Substitutions in a minibinder against Zymobacter 2-polyprenyl-6-methoxyphenol hydroxylase

The target was 2-polyprenyl-6-methoxyphenol hydroxylase from Zymobacter.

Target sequence: MTHALYITYRPSSHQRGATSHDMTVLADQINRVEGLVSKVWIQNEEDELRGGFYFFDTAEHAEAWKERLIQERTAEGATQLNYQLFNVVDDFTAKTWHQPAAWQQA

Starting binder sequence: SLIKELIKEAEKAKFKSAVDIAAFLNEANERLLKSGEFPEELVNRQMFKTYLEAREEPLDREEIVKKIKEGLIELEEEAKSQ

Structure prediction before any mutation:
């Protein structure tokens, strides 16, 4: 069963300093997280929120990443952390899962 | 100077995890901004870049300290060129 971690936070000053190159480096680091299947990157510029929906192969990997992420973002000075773990309803998700056209414009 | 002070603090720190690196660089960022000696955007960019470089796994304390010192020196040098 796939597991989802939803998390958002208000970024700290140094996180706001991230360049596009920095975000690419961060994405490469995140791709190496154990058990990660995918991350959907989300933001709300009006509310100054950043975060993601992370999908994991096991509950243990999702829980481990949740704990690490909360600790690191808090240590970085982020505030307004919101997070929730979910089980993915894999069968129905599979029926409605399609890549947005924007992701295939390479 | 504040840069020299931060370098000495980094040399004394243990850096057992990415959490320690994050806490050090966030505190450094705040002190650098409060000093008024450096452009805010430059401080924020350099400290985040340094955080990403220093936290690369596997963690090695000597390499972490080296990356932090390099980031602080780069900040000082870049500020002079502006």
């Amino acid at each position: 069963m796939t597991h989802a971690l939803y998390i958002t936070y208000r970024p700290s000053s140094h996180q706001r300093g991230a360049t596009s190159h920095d975000m690419t480096v961060l994405a490469d680091q995140i791709n190496r997280v154990e058990g990660l299947v995918s991350k959907v990157w989300i933001q709300n510029e009006e509310d100054e929120l950043r975060g993601g929906f992370y999908f994991f192969d096991t509950a243990e990997h999702a829980e481990a990443w949740k704990e690490r992420l909360i600790q690191e973002r808090t240590a970085e000075g982020a505030t307004q952390l919101n997070y929730q773990l979910f089980n993915v309803v894999d069968d129905f998700t599979a029926k409605t899962w399609h890549q947005p056209a924007a992701w295939q414009q390479a | 100077s504040l840069i020299k002070e931060l370098i000495k603090e980094a040399e004394k720190a243990k850096f057992k995890s990415a959490v320690d690196i994050a806490a050090f660089l966030n505190e450094a960022n705040e002190r650098l901004l409060k000093s008024g000696e450096f452009p805010e955007e430059l401080v924020n960019r350099q400290m985040f870049k340094t955080y990403l470089e220093a936290r690369e796994e596997p963690l090695d304390r000597e390499e972490i300290v080296k990356k932090i010192k390099e980031g602080l020196i780069e900040l000082e040098e870049e500020a002079k060129s502006q």

All structures and outcomes described here were predicted by a model rather than measured, and real binding may differ.

1. Leu52Lys and Glu56Lys together ranked far worse than the starting design, which remained the current lead. In the binder's third helix, Leu52 had rested against target Asp22, Val25 and Leu26, while Glu56, in the following loop, had formed a hydrogen bond with target Gln29 and a salt bridge with Arg32. The variant could not be placed reliably on the target. Its lysines probably brought charge to a hydrophobic patch and repelled Arg32, although their effects were not separated.

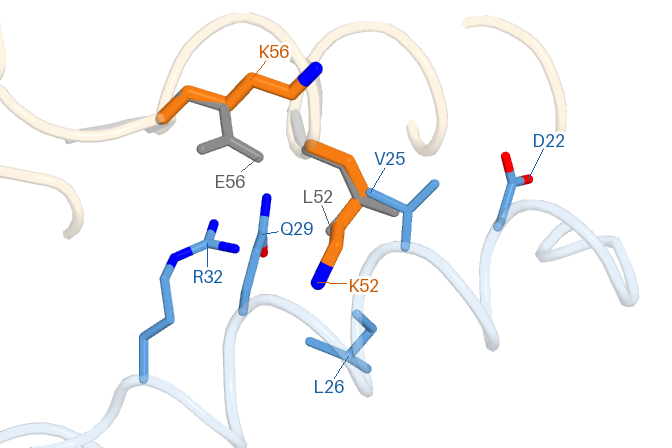
Leu52Lys and Glu56Lys, overlaid on the earlier design's pose, with old side chains in gray, new ones in orange and target Asp22, Val25, Leu26, Gln29 and Arg32 in blue. Here and below, any dashes link polar atoms that lie close in one sampled model; a bond that most other predictions lack is treated as absent in the text.

2. Tyr51Lys ranked worse than the current lead. The tyrosine, in the third helix, had lain against target His14 and Glu76 and hydrogen-bonded to Glu72. Lysine formed a salt bridge with Glu76 but came close to the positive charge of target Arg73. The new ion pair apparently did not repay that repulsion and the lost hydrogen bond.

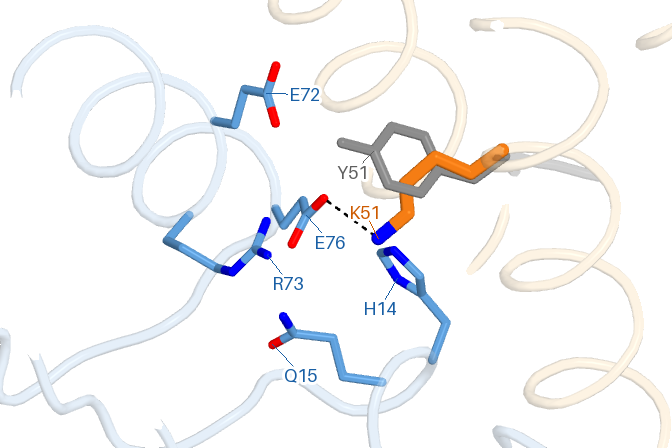
Tyr51Lys with target His14, Gln15, Glu72, Arg73 and Glu76.

3. With Ala22Val and Ala23Val, the design ranked far worse. Both positions lay in the binder's second helix, where Ala22 had fitted against target Ala75 and Glu76 and Ala23 had only grazed Ala75. No dependable complex was predicted. Valine branches close to the backbone and favors helices less than alanine does, so the pair may have disturbed this helix or its fit.

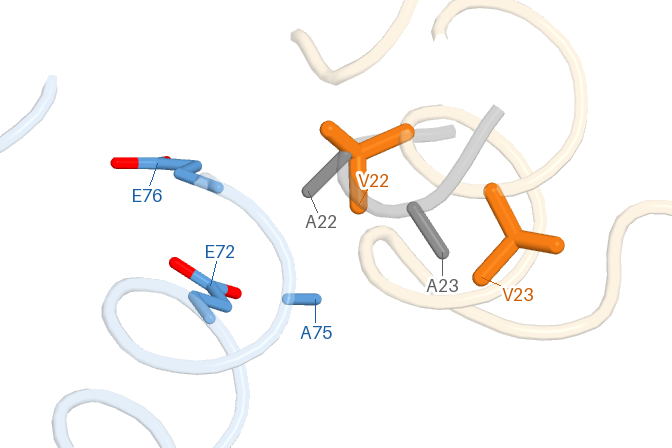
Ala22Val and Ala23Val with target Glu72, Ala75 and Glu76.

4. Ala22Lys also ranked far worse. Target Glu72 and Glu76 might have seemed suitable partners for a lysine, yet the model no longer settled on a binding arrangement. One possible reason was that the close approach to target Ala75 left a charged group poorly solvated.

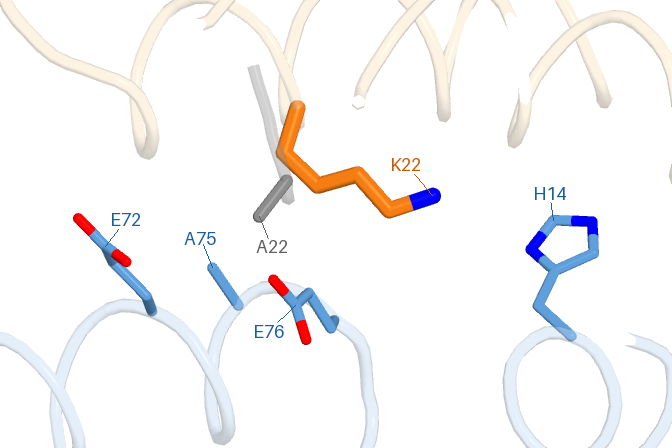
Ala22Lys with target His14, Glu72, Ala75 and Glu76.

5. Leu52His ranked far worse and left the binder's placement uncertain. Leucine had offered an aliphatic surface to target Val25 and Leu26, which a flat, polar imidazole presumably matched poorly. A polar substitution at this position was thus damaging even with binder Glu56 intact.

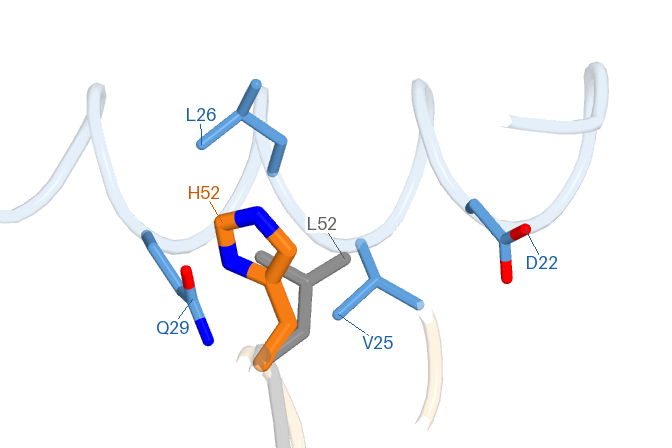
Leu52His with target Asp22, Val25, Leu26 and Gln29.

6. The variant combining Asn29Gln and Tyr51Ala ranked far worse, with no trustworthy model of the complex. Binder Asn29, in the second helix, had only brushed target Ser13 and His14. Alanine at position 51 removed both the aromatic ring and the hydrogen bond to target Glu72, a plausible cost, but the longer glutamine could also have interfered.

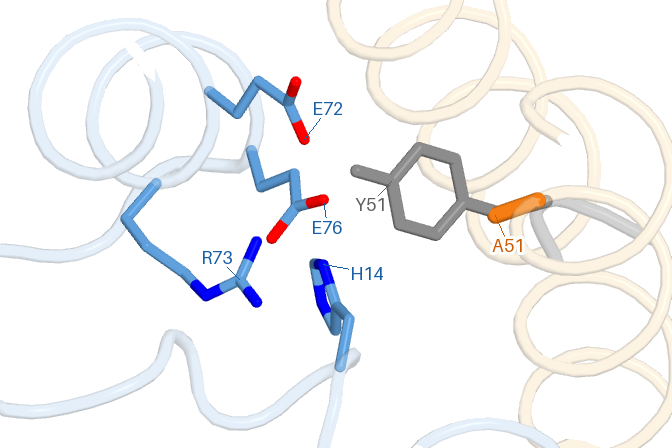
Tyr51Ala with target His14, Glu72, Arg73 and Glu76.

7. Phe48Leu ranked far worse. From the binder's third helix, the phenyl ring had nestled among target His14, Gln15, Ala18 and Asp22. Leucine preserved hydrophobicity but gave no reliable docking, suggesting that this site needed the breadth and flat shape of the ring.

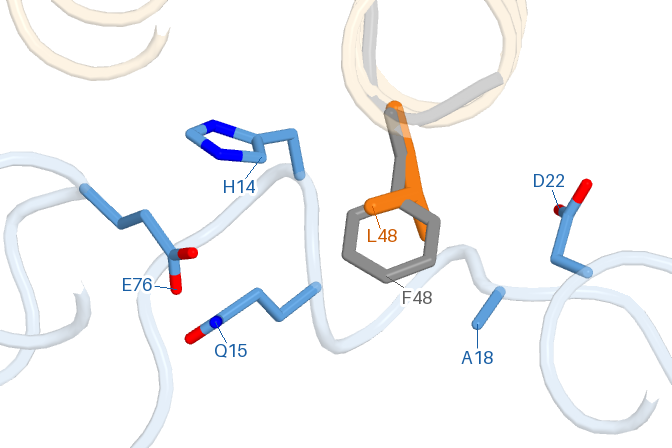
Phe48Leu with target His14, Gln15, Ala18 and Asp22.

8. Leu33Gln ranked about the same as the current lead and was not retained. The leucine, in the second helix, had made only glancing contact with target Ser13, and glutamine found no lasting partner. This position seemed peripheral enough to accept either a polar or a nonpolar side chain.

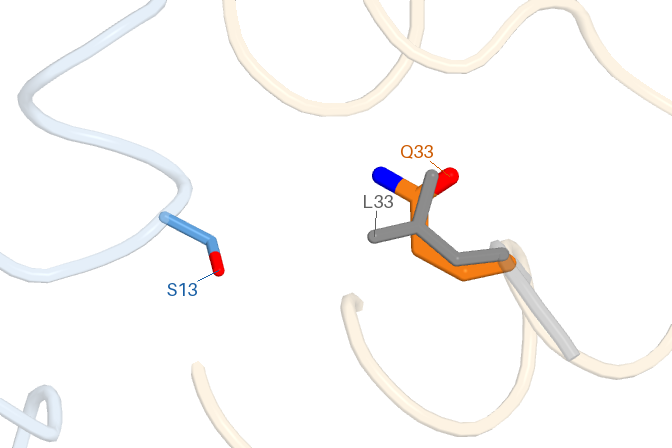
Leu33Gln with target Ser13.

9. Pairing Phe48Leu with Glu56Asn gave a variant that ranked far worse and had no well-defined position on the target. Neutral asparagine could not preserve the salt bridge to target Arg32. The cost of that loss was unclear, since Phe48Leu alone had already caused a large decline.

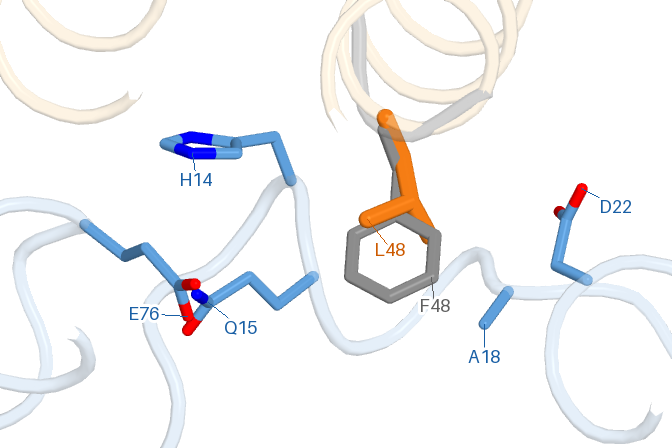
Phe48Leu, one substitution of the pair, with target His14, Gln15, Ala18 and Asp22.

10. The charge reversal Arg55Glu ranked far worse. At the end of the third helix, the arginine had sat near the like charges of target Arg68 and Arg73, but had also formed a salt bridge with target Glu72. Glutamate might have complemented the arginines, yet no credible complex emerged. Turning the attraction to Glu72 into repulsion probably outweighed any benefit.

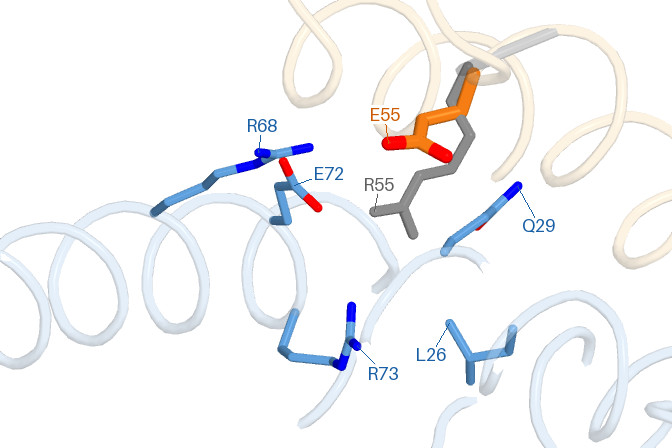
Arg55Glu, overlaid on the earlier design's pose, with target Gln29, Arg68, Glu72 and Arg73.

11. Val19Ile with Phe48Leu ranked far worse, and the binding geometry was again unresolved. Binder Val19, in the second helix, had leaned on target Gln71 and Glu72. The larger isoleucine did not make up for the missing phenyl ring, and its own effect could not be judged.

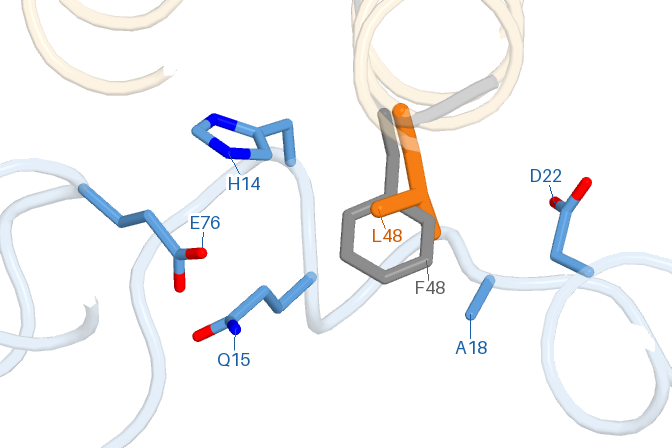
Phe48Leu beside target His14, Gln15, Ala18, Asp22 and Glu76.

12. Ala22Met ranked about level with the current lead and was not kept. Methionine maintained the contacts with target Ala75 and Glu76 while its neighbors adjusted: binder Asn26, for example, traded its contact with Glu76 for a hydrogen bond to the Ala75 backbone. Since a long, flexible, neutral side chain fitted here, charge was a likelier explanation than size for the lysine result.

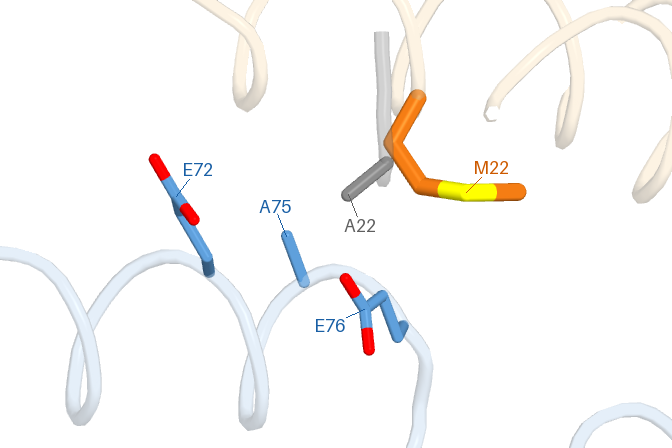
Ala22Met with target Glu72, Ala75 and Glu76.

13. Val19Ala and Glu56Asp together ranked worse. Alanine still touched target Gln71 but no longer reached Glu72, and aspartate kept the salt bridge to target Arg32 while losing Gln29. Binder Tyr51 also ceased to rest on target His14 and Glu76. Lost reach at either shortened side chain could have accounted for the decline.

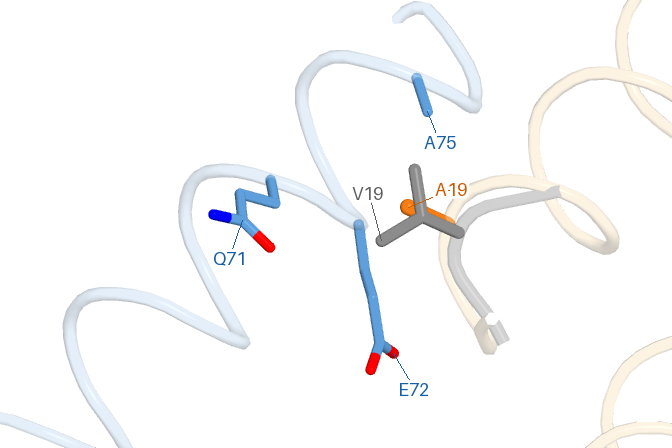
Val19Ala with target Gln71, Glu72 and Ala75.

14. Asn29Gly ranked far better, and this variant became the current lead. Asparagine had skimmed target Ser13 and His14, and glycine scarcely met His14. The main changes were in the binder's third helix, where Met47 gained contact with target His14 and Lys49 with target Asp22, although Phe48 lost Asp22 and Tyr51 no longer lay against His14 and Glu76. Removing the side chain may have let the helices settle more favorably around His14, despite glycine's usual cost in a helix.

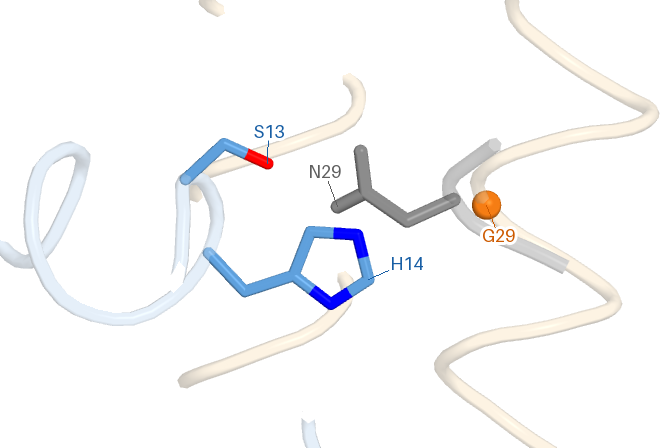
Asn29Gly with target Ser13 and His14.

15. Lys49Tyr ranked worse than the current lead, which now carried Gly29. Both side chains lay against target Asp22, so the contacts alone did not explain the difference. A positive charge near that carboxylate may have helped, even without a salt bridge.

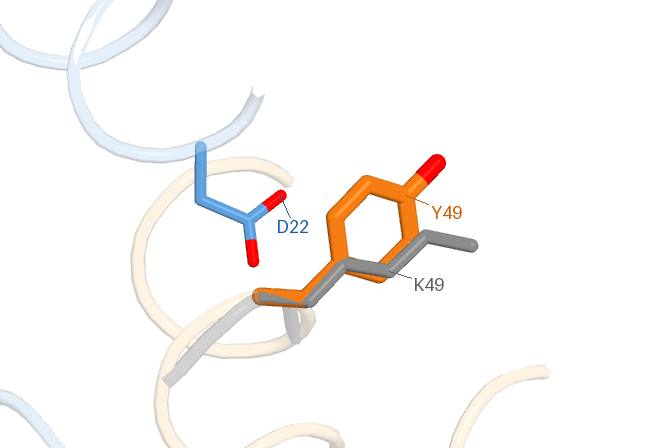
Lys49Tyr with target Asp22.

16. The double substitution Asn26His and Tyr51His ranked worse. Binder His26 kept the asparagine's contact with target Glu76 and added a hydrogen bond to its backbone. His51 bonded to Glu76 in place of target Glu72, and binder Ala22 lost touch with Glu76. As with Tyr51Lys, giving up the bond to Glu72 may have mattered, though neither histidine was tested alone.

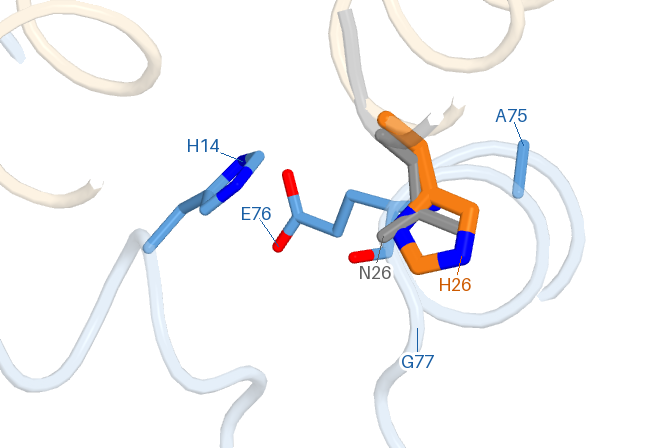
Asn26His with target His14, Ala75, Glu76 and Gly77.

17. Lys34Glu with Leu52Val ranked better, and both substitutions joined Gly29 in the current lead. Position 34, in the second helix, made no persistent target contact before or after. Valine gave up target Asp22 but kept Val25, Leu26 and the backbone hydrogen bond to Gln29, while binder Phe48 gained target Asp22, Met23 and Leu26. A smaller, still hydrophobic neighbor may have made room for the ring, although a contribution from Glu34 could not be excluded.

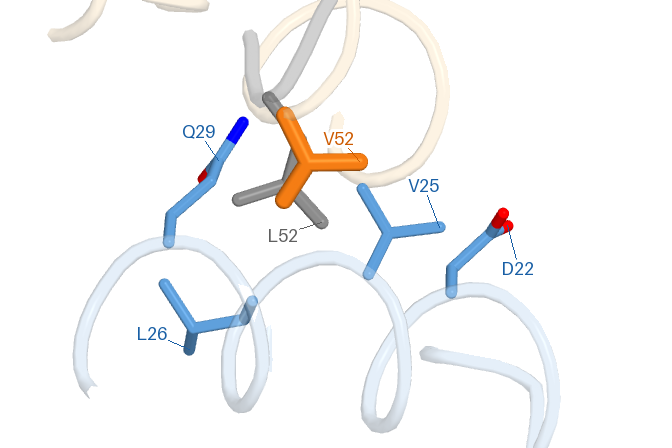
Leu52Val with target Asp22, Val25, Leu26 and Gln29.

18. Arg45Leu and Met47Leu together ranked far worse than the current lead. In the third helix, Leu45 still touched target Thr19, as arginine had, but Leu47 lost the methionine's contact with target His14. Binder Asn26 now met His14, and Phe48 drew away from target Leu26. Branched leucine may have lacked methionine's reach, though removing a positive charge at position 45 could also have mattered.

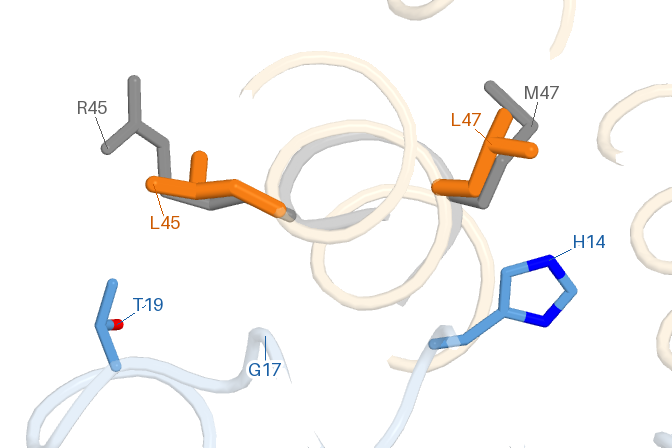
Arg45Leu and Met47Leu with target His14, Gly17 and Thr19.

The best design overall was variant 17, which carried Asn29Gly, Lys34Glu and Leu52Val and ranked far better than the starting design.

Final binder sequence: SLIKELIKEAEKAKFKSAVDIAAFLNEAGERLLESGEFPEELVNRQMFKTYVEAREEPLDREEIVKKIKEGLIELEEEAKSQ

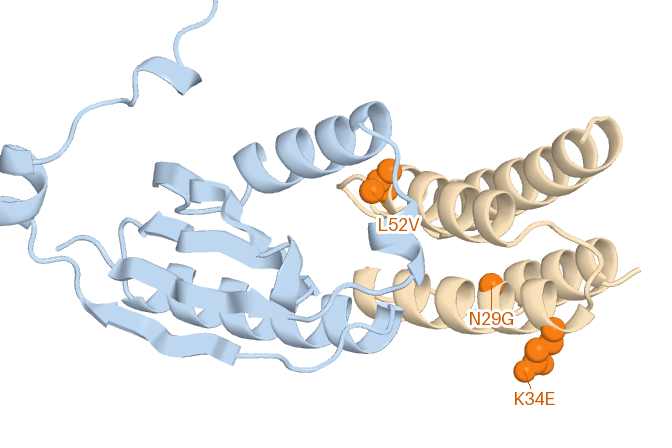
The final complex, with the target in pale blue, the binder in pale orange and the side chains that differ from the start as orange spheres.

The predictions favored a binder centered on its third helix, with a broad aromatic ring at position 48 against target His14, Gln15, Ala18, Asp22, Met23 and Leu26, and an aliphatic residue at 52 against target Val25 and Leu26. Polar pairings surrounded this core: binder Tyr51 hydrogen-bonded to target Glu72 and Arg73, while binder Arg55, Glu56 and Glu57 formed salt bridges with target Glu72, Arg32 and Arg68, respectively. Lysine was preferred to tyrosine at 49, and Arg45 with Met47 to a pair of leucines. On the second helix, the model favored glycine at 29 and accepted alanine or methionine at 22, with Val19 and Asn26 retained against the target helix spanning Gln71 to Glu76.

The clearest changes to avoid, according to the predictions, were leucine at binder position 48, a polar residue at 52, lysine at 22, replacement of Tyr51 and charge reversal at 55. An opposite charge nearby on the target was not enough to justify giving up a side chain that already fitted.